Interviewer: The target is the ribosomal protein S18 acetylase RimI from Microlunatus: MPDLTLARVTYADPDARTLTEEVQAYYREIYGGPDDSPLTEAELTPPTGLFLLARLDDEPVGMAGWRRIEPVDALGGTRPAEVRRMYTRPAARHRGVARALLHELERTATAYGADVMVLSTGGVQADAVAFYRACGYTDVPPFGHWAGSPGIVCLARRLTS

The starting design is a 71-residue minibinder: MKRELTEEQLKKALKEAKKFFKDFPNYKGEGEVVVVLGDDPDYTNYLYLRFEKTEKGPKLLDIYQHREKKQ

The two are predicted to dock like this:
């Protein structure tokens, strides 16, 4: 079986750019437009953020990052990190790529002092919602750029107890 | 079940660590590459390869293994 590697990269990494364009094309199809919520390379840079690229052998197959954000109403946490740009190529799905990415995001965010991981996703992305819930994420009040959008689902998990 | 890190896995991890230090030239901490071994039916095994930046490129400091029960 091919081995999965997770490497810390810049958000400007050429392979990360390619994967970002893929997921933005998908969002154009399902939402009628891209995800244009603000996100900068600096926000996904240590120690207040991190960005990961997943490869099966030499092939980029997924990505995800976290950034520290201002506190939101999430499970009593006061030092949240937010998942951004979680994406797995369709051909690599069901191989544990998203779980491995999420596990590594949680581990690293905890090491950098976060106490809760949060995210938002459109409720029409039922597979994404089910994935996070299976990973122990629970619903929290809407927050962030998309908080007023119909159908938004916001989820969180405590990182330290 | 324990897995050995192959020469090819180490070579790929060194390439990624070298890229990391090049991309973050002012970063003073350790680099890290994770190799995820998923062929165990009951566990996912994470190998954490830690790297130090040196004049001659990344130097592998240590390998930690963590395993997680599959759900």
């Amino acid at each position: 079986m091919p081995d999965l590697t997770l490497a810390r990269v810049t958000y400007a990494d050429p392979d990360a750019r390619t994967l970002t364009e893929e997921v933005q094309a998908y969002y154009r199809e399902i939402y009628g437009g891209p995800d244009d919520s603000p996100l900068t390379e600096a926000e996904l840079t240590p120690p207040t953020g991190l960005f990961l690229l997943a490869r099966l052998d030499d092939e980029p197959v997924g990505m995800a990052g976290w950034r520290r954000i201002e506190p939101v109403d999430a499970l009593g946490g006061t030092r949240p990190a937010e998942v951004r740009r979680m994406y797995t190529r369709p051909a690599a799905r069901h191989r544990g790529v998203a779980r491995a990415l999420l596990h590594e995001l949680e581990r690293t965010a905890t090491a950098y002092g976060a106490d809760v991981m949060v995210l938002s996703t459109g409720g029409v992305q039922a597979d994404a919602v089910a994935f996070y819930r299976a990973c122990g994420y629970t619903d929290v009040p809407p927050f962030g750029h998309w908080a007023g959008s119909p159908g938004i689902v916001c989820l969180a998990r405590r990182l330290t107890s | 079940m324990k897995r050995e890190l192959t020469e090819e896995q180490l070579k790929k991890a060194l390439k990624e660590a070298k890229k990391f230090f090049k991309d973050f030239p002012n970063y003073k901490g350790e680099g890290e590459v994770v190799v995820v071994l998923g062929d165990d039916p009951d566990y996912t095994n994470y190998l954490y390869l830690r790297f130090e930046k040196t004049e001659k490129g990344p130097k592998l400091l240590d390998i930690y293994q963590h395993r997680e029960k599959k759900q």

How does it sit?

Designer: Its first strand pairs with the target's, Val34 and Val36 making backbone hydrogen bonds to target Leu6 and Leu4. Its helix forms salt bridges with target Asp57, Arg55 and Asp13, and the following loop carries Phe24 and Tyr27 to the surface. Binder Tyr46, Tyr48 and Glu68 meet a target helix. All structures and outcomes here come from computational prediction and may not reflect real binding.

Interviewer: Is the variant with V35P and K53R predicted to bind more strongly?

Designer: No, it appears far weaker, and no reliable placement emerges. Binder Val35 only grazes target Leu4 and Thr5, but it lies between the two strand-pairing residues, where proline could distort the backbone. Binder Lys53 has no lasting contact. Proline is the likelier cause, though neither mutation appears alone.

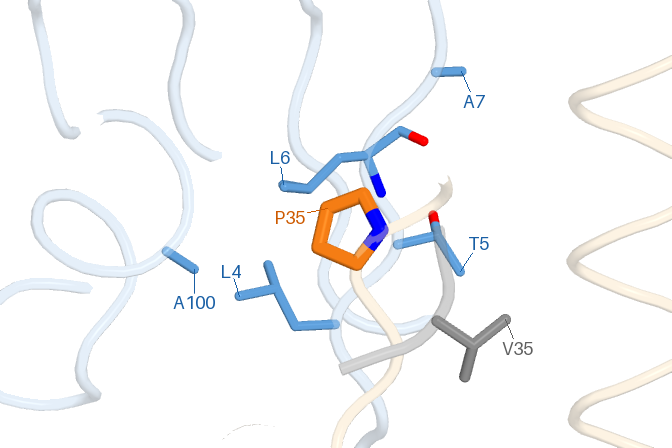
V35P laid onto the earlier pose near target Leu4, Thr5 and Leu6, with the old side chain gray, the new one orange and target residues blue. In every panel, a dashed line is a polar contact in that particular model; the text follows the consensus of the predictions, so the two can differ.

Interviewer: Do V36Y and Y48E bring stronger binding than the parent sequence, our best so far?

Designer: No, predicted binding weakens sharply. Tyr36 keeps the strand pairing and adds a hydrogen bond to the backbone of target Ala100, while Glu48 adds a salt bridge to target Arg107. However, binder Val34 loses side-chain contact with target Leu6 and Glu104, and binder Tyr46 leaves Ala100. The larger ring may crowd its neighbours.

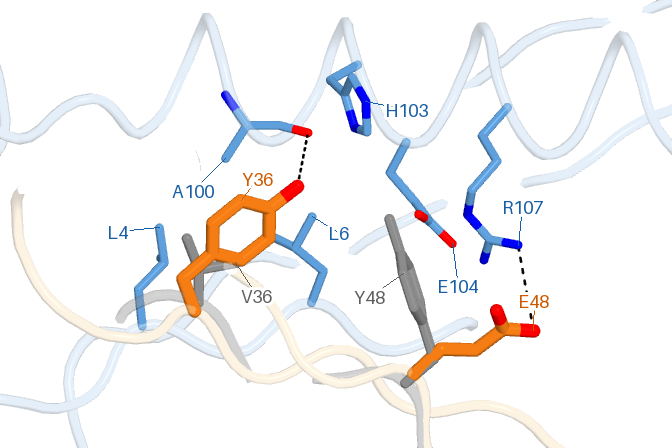
V36Y and Y48E with target Leu4, Leu6, Ala100 and Arg107.

Interviewer: Do E16D and Y27L undermine what the parent sequence does well?

Designer: Yes, severely in the prediction, and the binder shifts. On its helix, Glu16 rests against target Ala7 and pairs with Arg55, whereas the shorter Asp16 ends up near the target's similarly negative Asp3 and Asp57. In the loop, leucine cannot make Tyr27's hydrogen bond to target Tyr112.

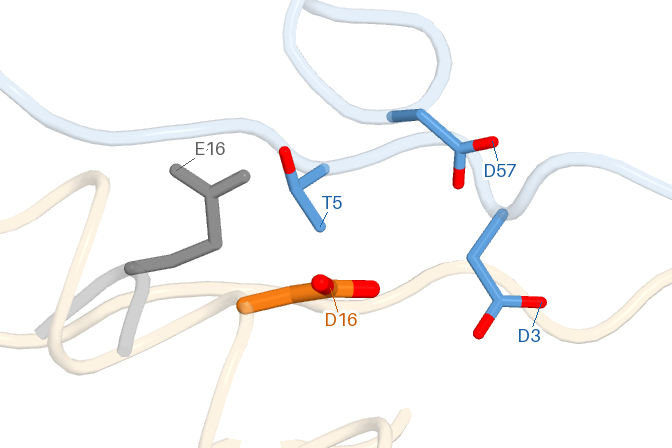
E16D with target Asp3, Thr5 and Asp57, the old binder laid onto the new pose.

Interviewer: What is the predicted binding consequence of E32Y with Y48W?

Designer: Decline, and a steep one, with no dependable pose. In the parent sequence, Glu32 on the first strand bridges target Arg8 and Arg107, and Tyr48 on the second leans against Arg107. Losing the negative charge and adding bulk around these arginines could both contribute.

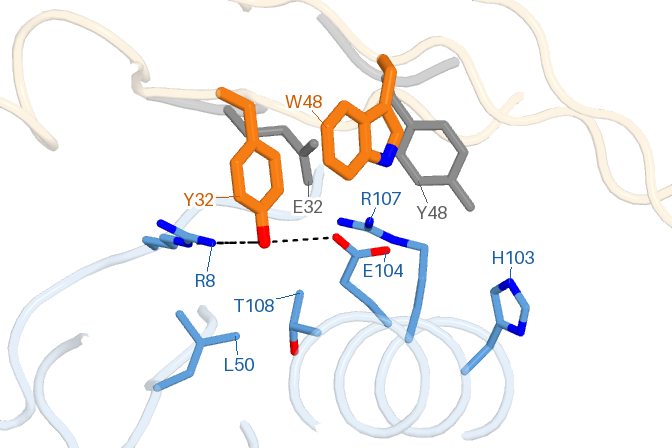
E32Y and Y48W with target Arg8, His103, Glu104 and Arg107.

Interviewer: Briefly, what is the expected effect of K19E?

Designer: It is expected to diminish binding greatly. Lys19, on the binder's helix, forms a salt bridge with target Asp13. Glutamate has the wrong charge for that partner and finds no other. Binder Lys12 also loses its bridge to target Asp57, suggesting that the disturbance travels along the helix.

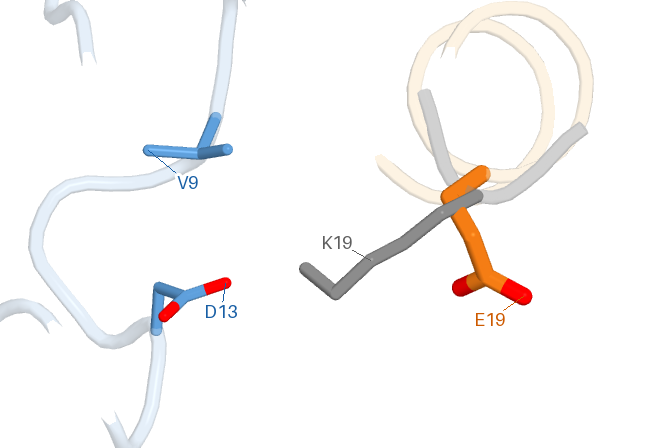
K19E beside target Val9 and Asp13.

Interviewer: What do F24N and E32T do to complex formation?

Designer: It is predicted to be strongly disfavoured. The binder's Phe24 ring nestles among target Val9, Thr10, Thr45 and Pro46, while the small, polar asparagine only skims the threonines. Thr32 gives up both arginine salt bridges. Binder Tyr27 and Glu30 gain hydrogen bonds to target Arg8, apparently too little compensation.

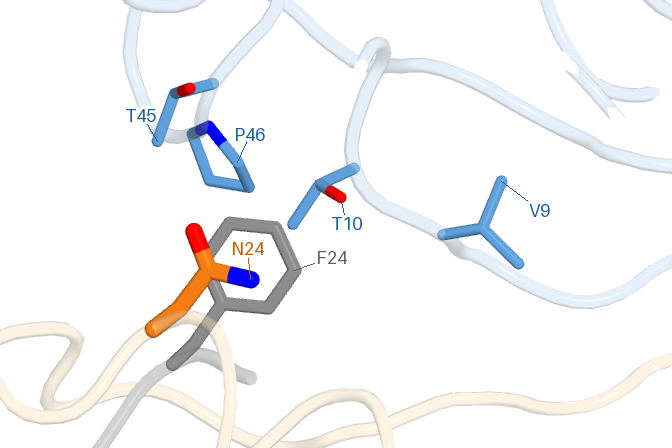
F24N with target Val9, Thr10, Thr45 and Pro46.

Interviewer: Is the G31I variant predicted to bind more strongly?

Designer: Yes, it appears stronger, and it becomes the parent sequence. Gly31, on the binder's first strand, makes no lasting contact, whereas isoleucine lies against target Arg8. Its branched side chain also suits a strand and may steady this one. Two unfavourable pairings ease as well: binder Asp23 with target Asp13, and binder Glu32 with target Glu104.

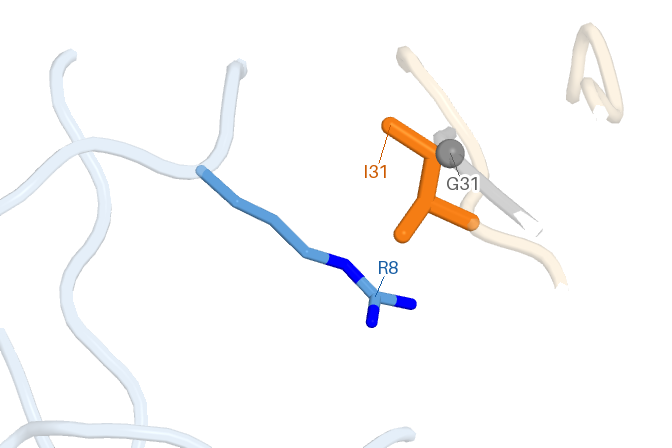
G31I beside target Arg8.

Interviewer: Do N45T and I63V bring stronger binding than that parent sequence?

Designer: Yes, stronger binding is predicted, and both mutations carry forward. They sit on the binder's second and third strands, and neither position holds onto the target before or after. Binder Val36 regains its starting contact with target Ala100. Threonine favours strands more than asparagine does, so the benefit may come through the fold, but the two mutations cannot be separated.

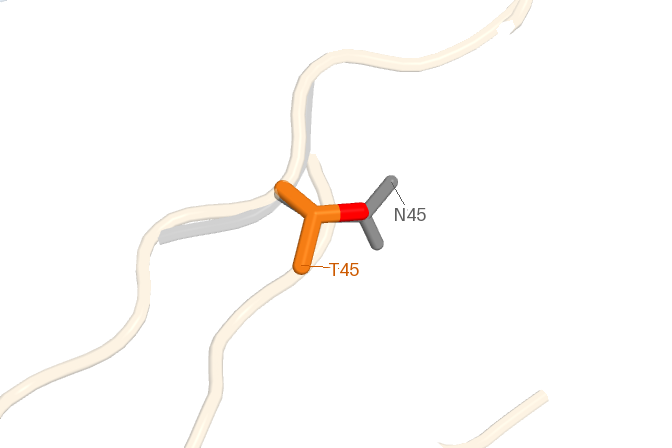
N45T, with no target residue near enough to draw.

Interviewer: Does K19W undermine what the parent sequence does well?

Designer: Yes, it is predicted to undermine it badly. Tryptophan surrenders the salt bridge to target Asp13 without settling its ring anywhere on the target. Nearby, binder Asp23, Phe24 and Tyr27 lose touch with target Thr10, Thr45 and Pro46, respectively. Bulk seems no substitute for charge here.

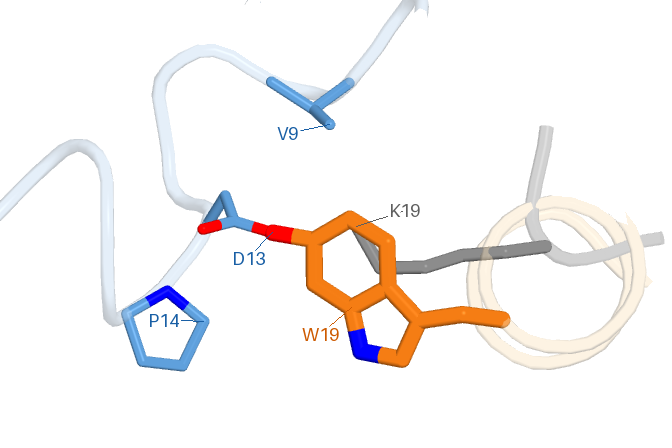
K19W with target Val9, Asp13 and Pro14.

Interviewer: What is predicted for binding with L47I and L49V?

Designer: Improvement, so both join the parent sequence. These positions on the binder's second strand do not engage the target in either form, and the contacts offer no explanation. Isoleucine and valine branch close to the backbone and favour strands, so they might firm up the one presenting binder Tyr46 and Tyr48.

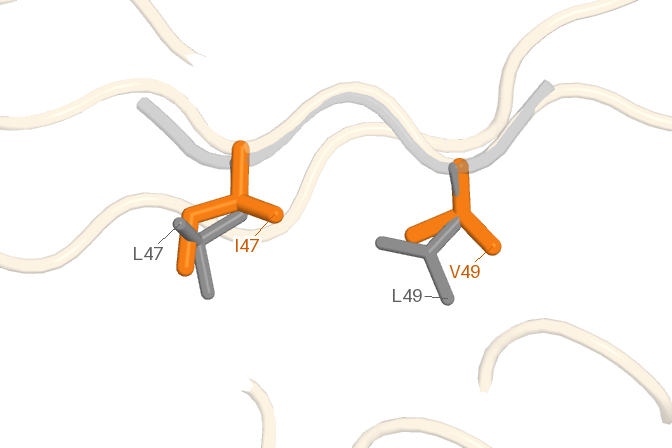
L47I and L49V, with no target residue near enough to draw.

Interviewer: What effect is expected from Q9E?

Designer: It is expected to diminish binding a great deal. Gln9, on the binder's helix, rests against target Asp3 and hydrogen-bonds to it. Glutamate is almost the same shape, but it replaces an amide that can donate a hydrogen bond with a negative charge, which probably repels the aspartate.

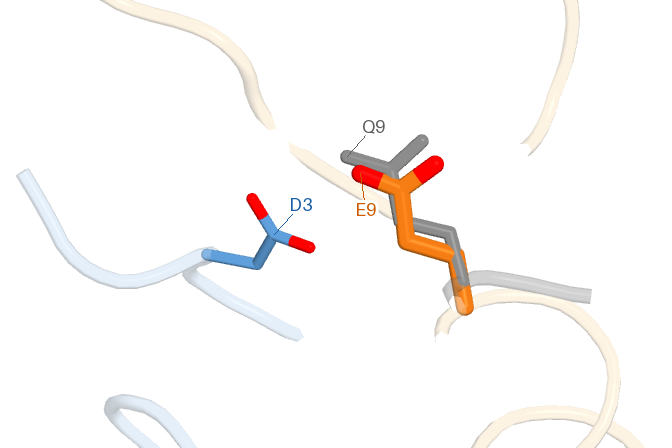
Q9E beside target Asp3.

Interviewer: How do Y27N and E68Y affect complex formation?

Designer: They are predicted to leave it about the same, so the parent sequence stays. Asn27 drops the tyrosine's contacts with target Pro46 and Tyr112. Tyr68, on the third strand, trades a salt bridge with target Arg99 for contact with His103. Binder Lys12 gains a bridge to target Asp3, while binder Glu32 loses one to Arg8. The gains and losses may cancel.

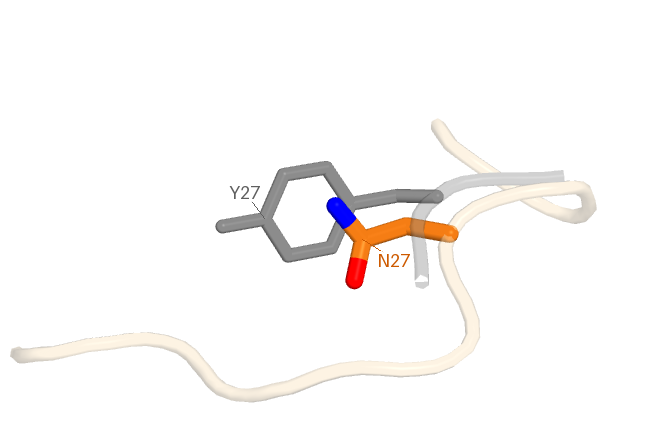
Y27N, the old binder laid onto the new pose, with no target residue near enough to draw.

Interviewer: Is the variant with E16D and V35K predicted to bind more strongly?

Designer: No, it appears weaker. Asp16 still touches target Ala7 but loses the salt bridge to Arg55, presumably for lack of reach. Lys35 forms a new bridge to target Asp3, while binder Gln9 loses some of its contact with that residue. The new charge pair does not seem to cover the losses.

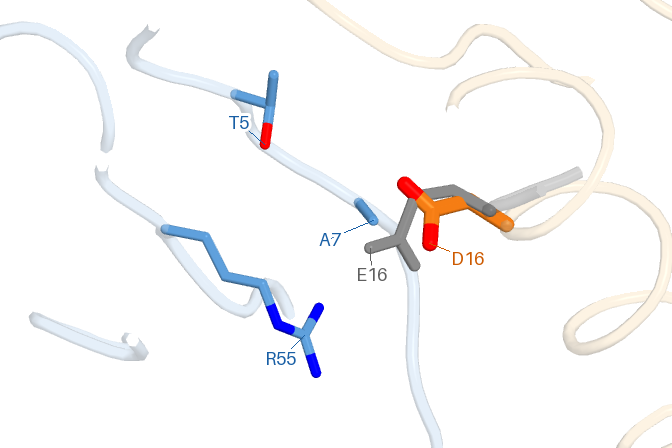
E16D with target Thr5, Ala7 and Arg55.

Interviewer: Does K19Y bring stronger binding than the parent sequence?

Designer: No, predicted binding falls steeply. Tyrosine merely brushes target Arg55, and the bridge to Asp13 is gone. Binder Ile31 and Glu32 also let go of target Arg8. Glutamate, tryptophan and tyrosine all fare poorly here, which points to the positive charge of Lys19 as the useful feature.

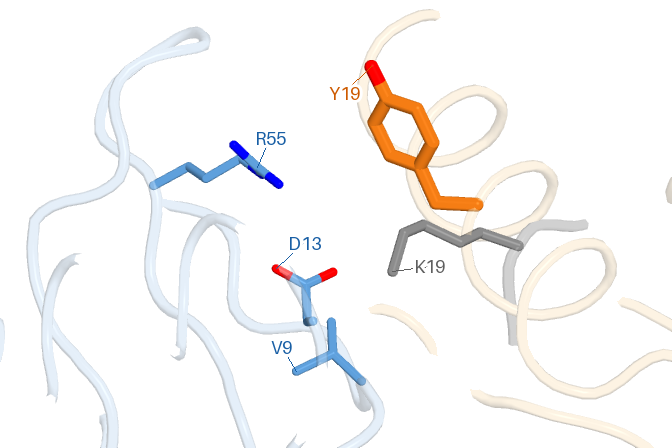
K19Y with target Val9, Asp13 and Arg55.

Interviewer: Do F24Y and Y27V undermine what the parent sequence does well?

Designer: Yes, predicted binding is weaker. Tyr24 hydrogen-bonds to target Glu41 but keeps only Thr10 of phenylalanine's partners, as though the hydroxyl draws the ring out of its niche. Val27 reaches neither target Pro46 nor Tyr112, and binder Ile31 and Glu32 lose target Arg8. Either mutation could be responsible.

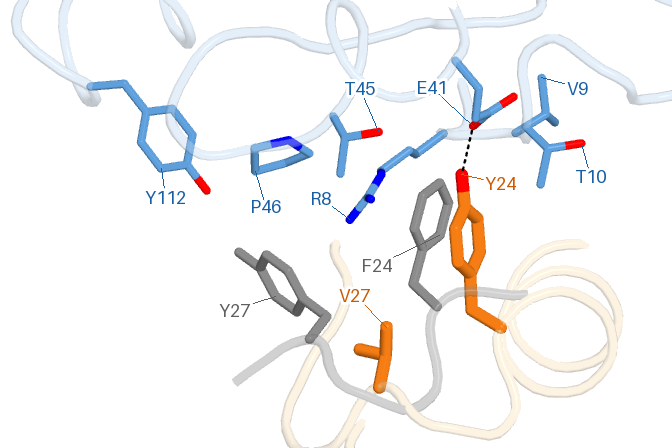
F24Y and Y27V with target Thr10, Glu41, Pro46 and Tyr112.

Interviewer: What is the predicted consequence of E32R with V36I?

Designer: Decline, by a wide margin. Arg32 replaces the bridges to target Arg8 and Arg107 with a positive charge right beside Arg107. Ile36 preserves valine's backbone bond and its contacts with target Leu4, Leu6 and Ala100. The charge reversal is the more plausible cause, though it is not isolated.

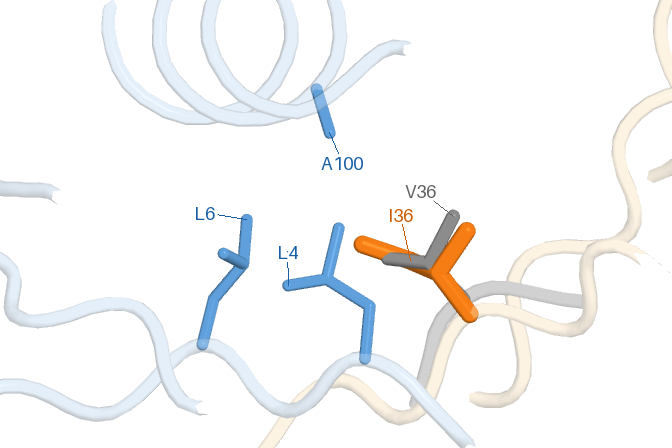
V36I with target Leu4, Leu6 and Ala100.

Interviewer: What is the expected effect of V33T?

Designer: It is expected to diminish binding sharply. Val33, on the binder's pairing strand, only grazes target Thr5 and Leu6. Threonine still skims Leu6, and binder Ile31 loses target Arg8. Such small contact changes hardly explain the drop. Perhaps exchanging a methyl for a hydroxyl unsettles the strand's packing within the binder.

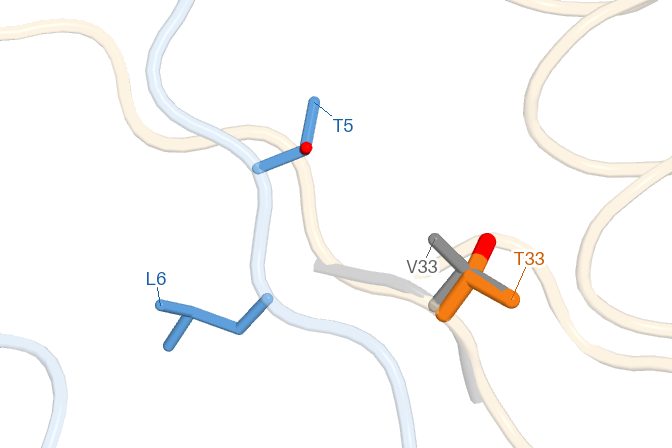
V33T beside target Thr5 and Leu6.

Interviewer: What do Q9E and E32L do to complex formation?

Designer: It is predicted to be heavily disfavoured, with no trustworthy placement. Glu9 removes the amide that bonds to target Asp3, and leucine cannot form Glu32's salt bridges with target Arg8 and Arg107. Since Q9E is already very damaging alone, the leucine's share is uncertain.

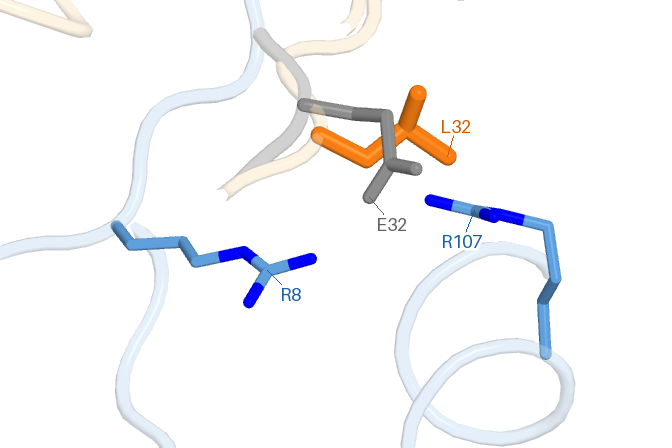
E32L laid onto the earlier pose, with target Arg8 and Arg107.

Interviewer: Is the variant with Q9E and D39Y predicted to bind more strongly?

Designer: No, it appears weaker. Glu9 again puts a negative charge by target Asp3. In a binder loop, Tyr39 settles against target Met1, which Asp39 scarcely reaches. The drop is smaller than with Q9E alone, so this added contact may offset part of the damage.

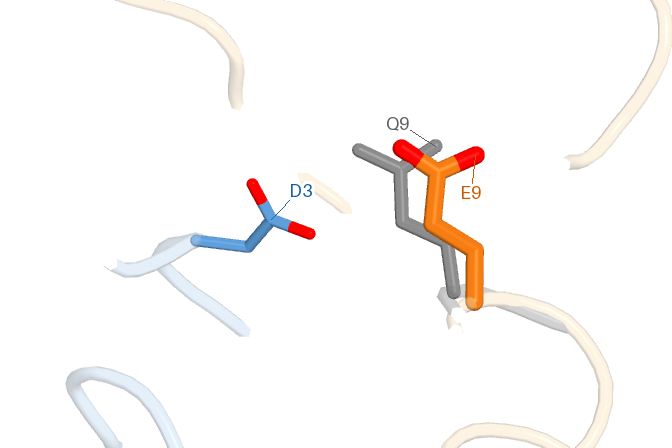
Q9E with target Asp3.

Interviewer: Which design comes out best overall?

Designer: The one carrying G31I, N45T, L47I, L49V and I63V: MKRELTEEQLKKALKEAKKFFKDFPNYKGEIEVVVVLGDDPDYTTYIYVRFEKTEKGPKLLDVYQHREKKQ

It is predicted to bind far better than the start, with a confidently modelled interface. Of its mutations, only Ile31 touches the target directly.

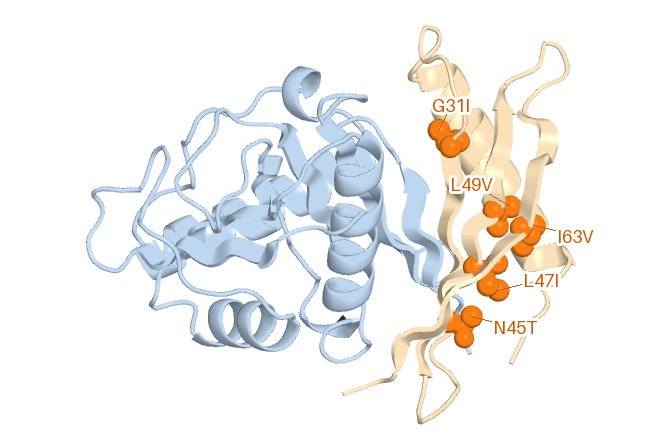
The final complex, with the target pale blue, the binder pale orange and side chains that differ from the start as orange spheres.

Interviewer: So what does this target want from a binder?

Designer: The predictions favour an unbroken strand alongside target Leu4 and Leu6, with compact hydrophobic residues like Val33, Val34 and Val36, and Ile31 against target Arg8. They favour matched polar partners: binder Gln9 for target Asp3, Lys19 for Asp13, the long Glu16 for Arg55, and Glu32 for Arg8 and Arg107. Binder Phe24 suits the niche around target Val9 and Pro46, and Tyr46 and Tyr48 cover the target helix. Strand-loving residues away from the interface also seem to help, while Tyr27 and Glu68 can be exchanged together at little predicted cost.

The clearest things to avoid are a negative charge at binder position 9, replacing Lys19 with an acid or an aromatic, and threonine at 33. Proline at 35, a large ring at 36, aspartate at 16 and replacing Phe24 or Glu32 also look unfavourable, though that evidence comes only from paired mutations.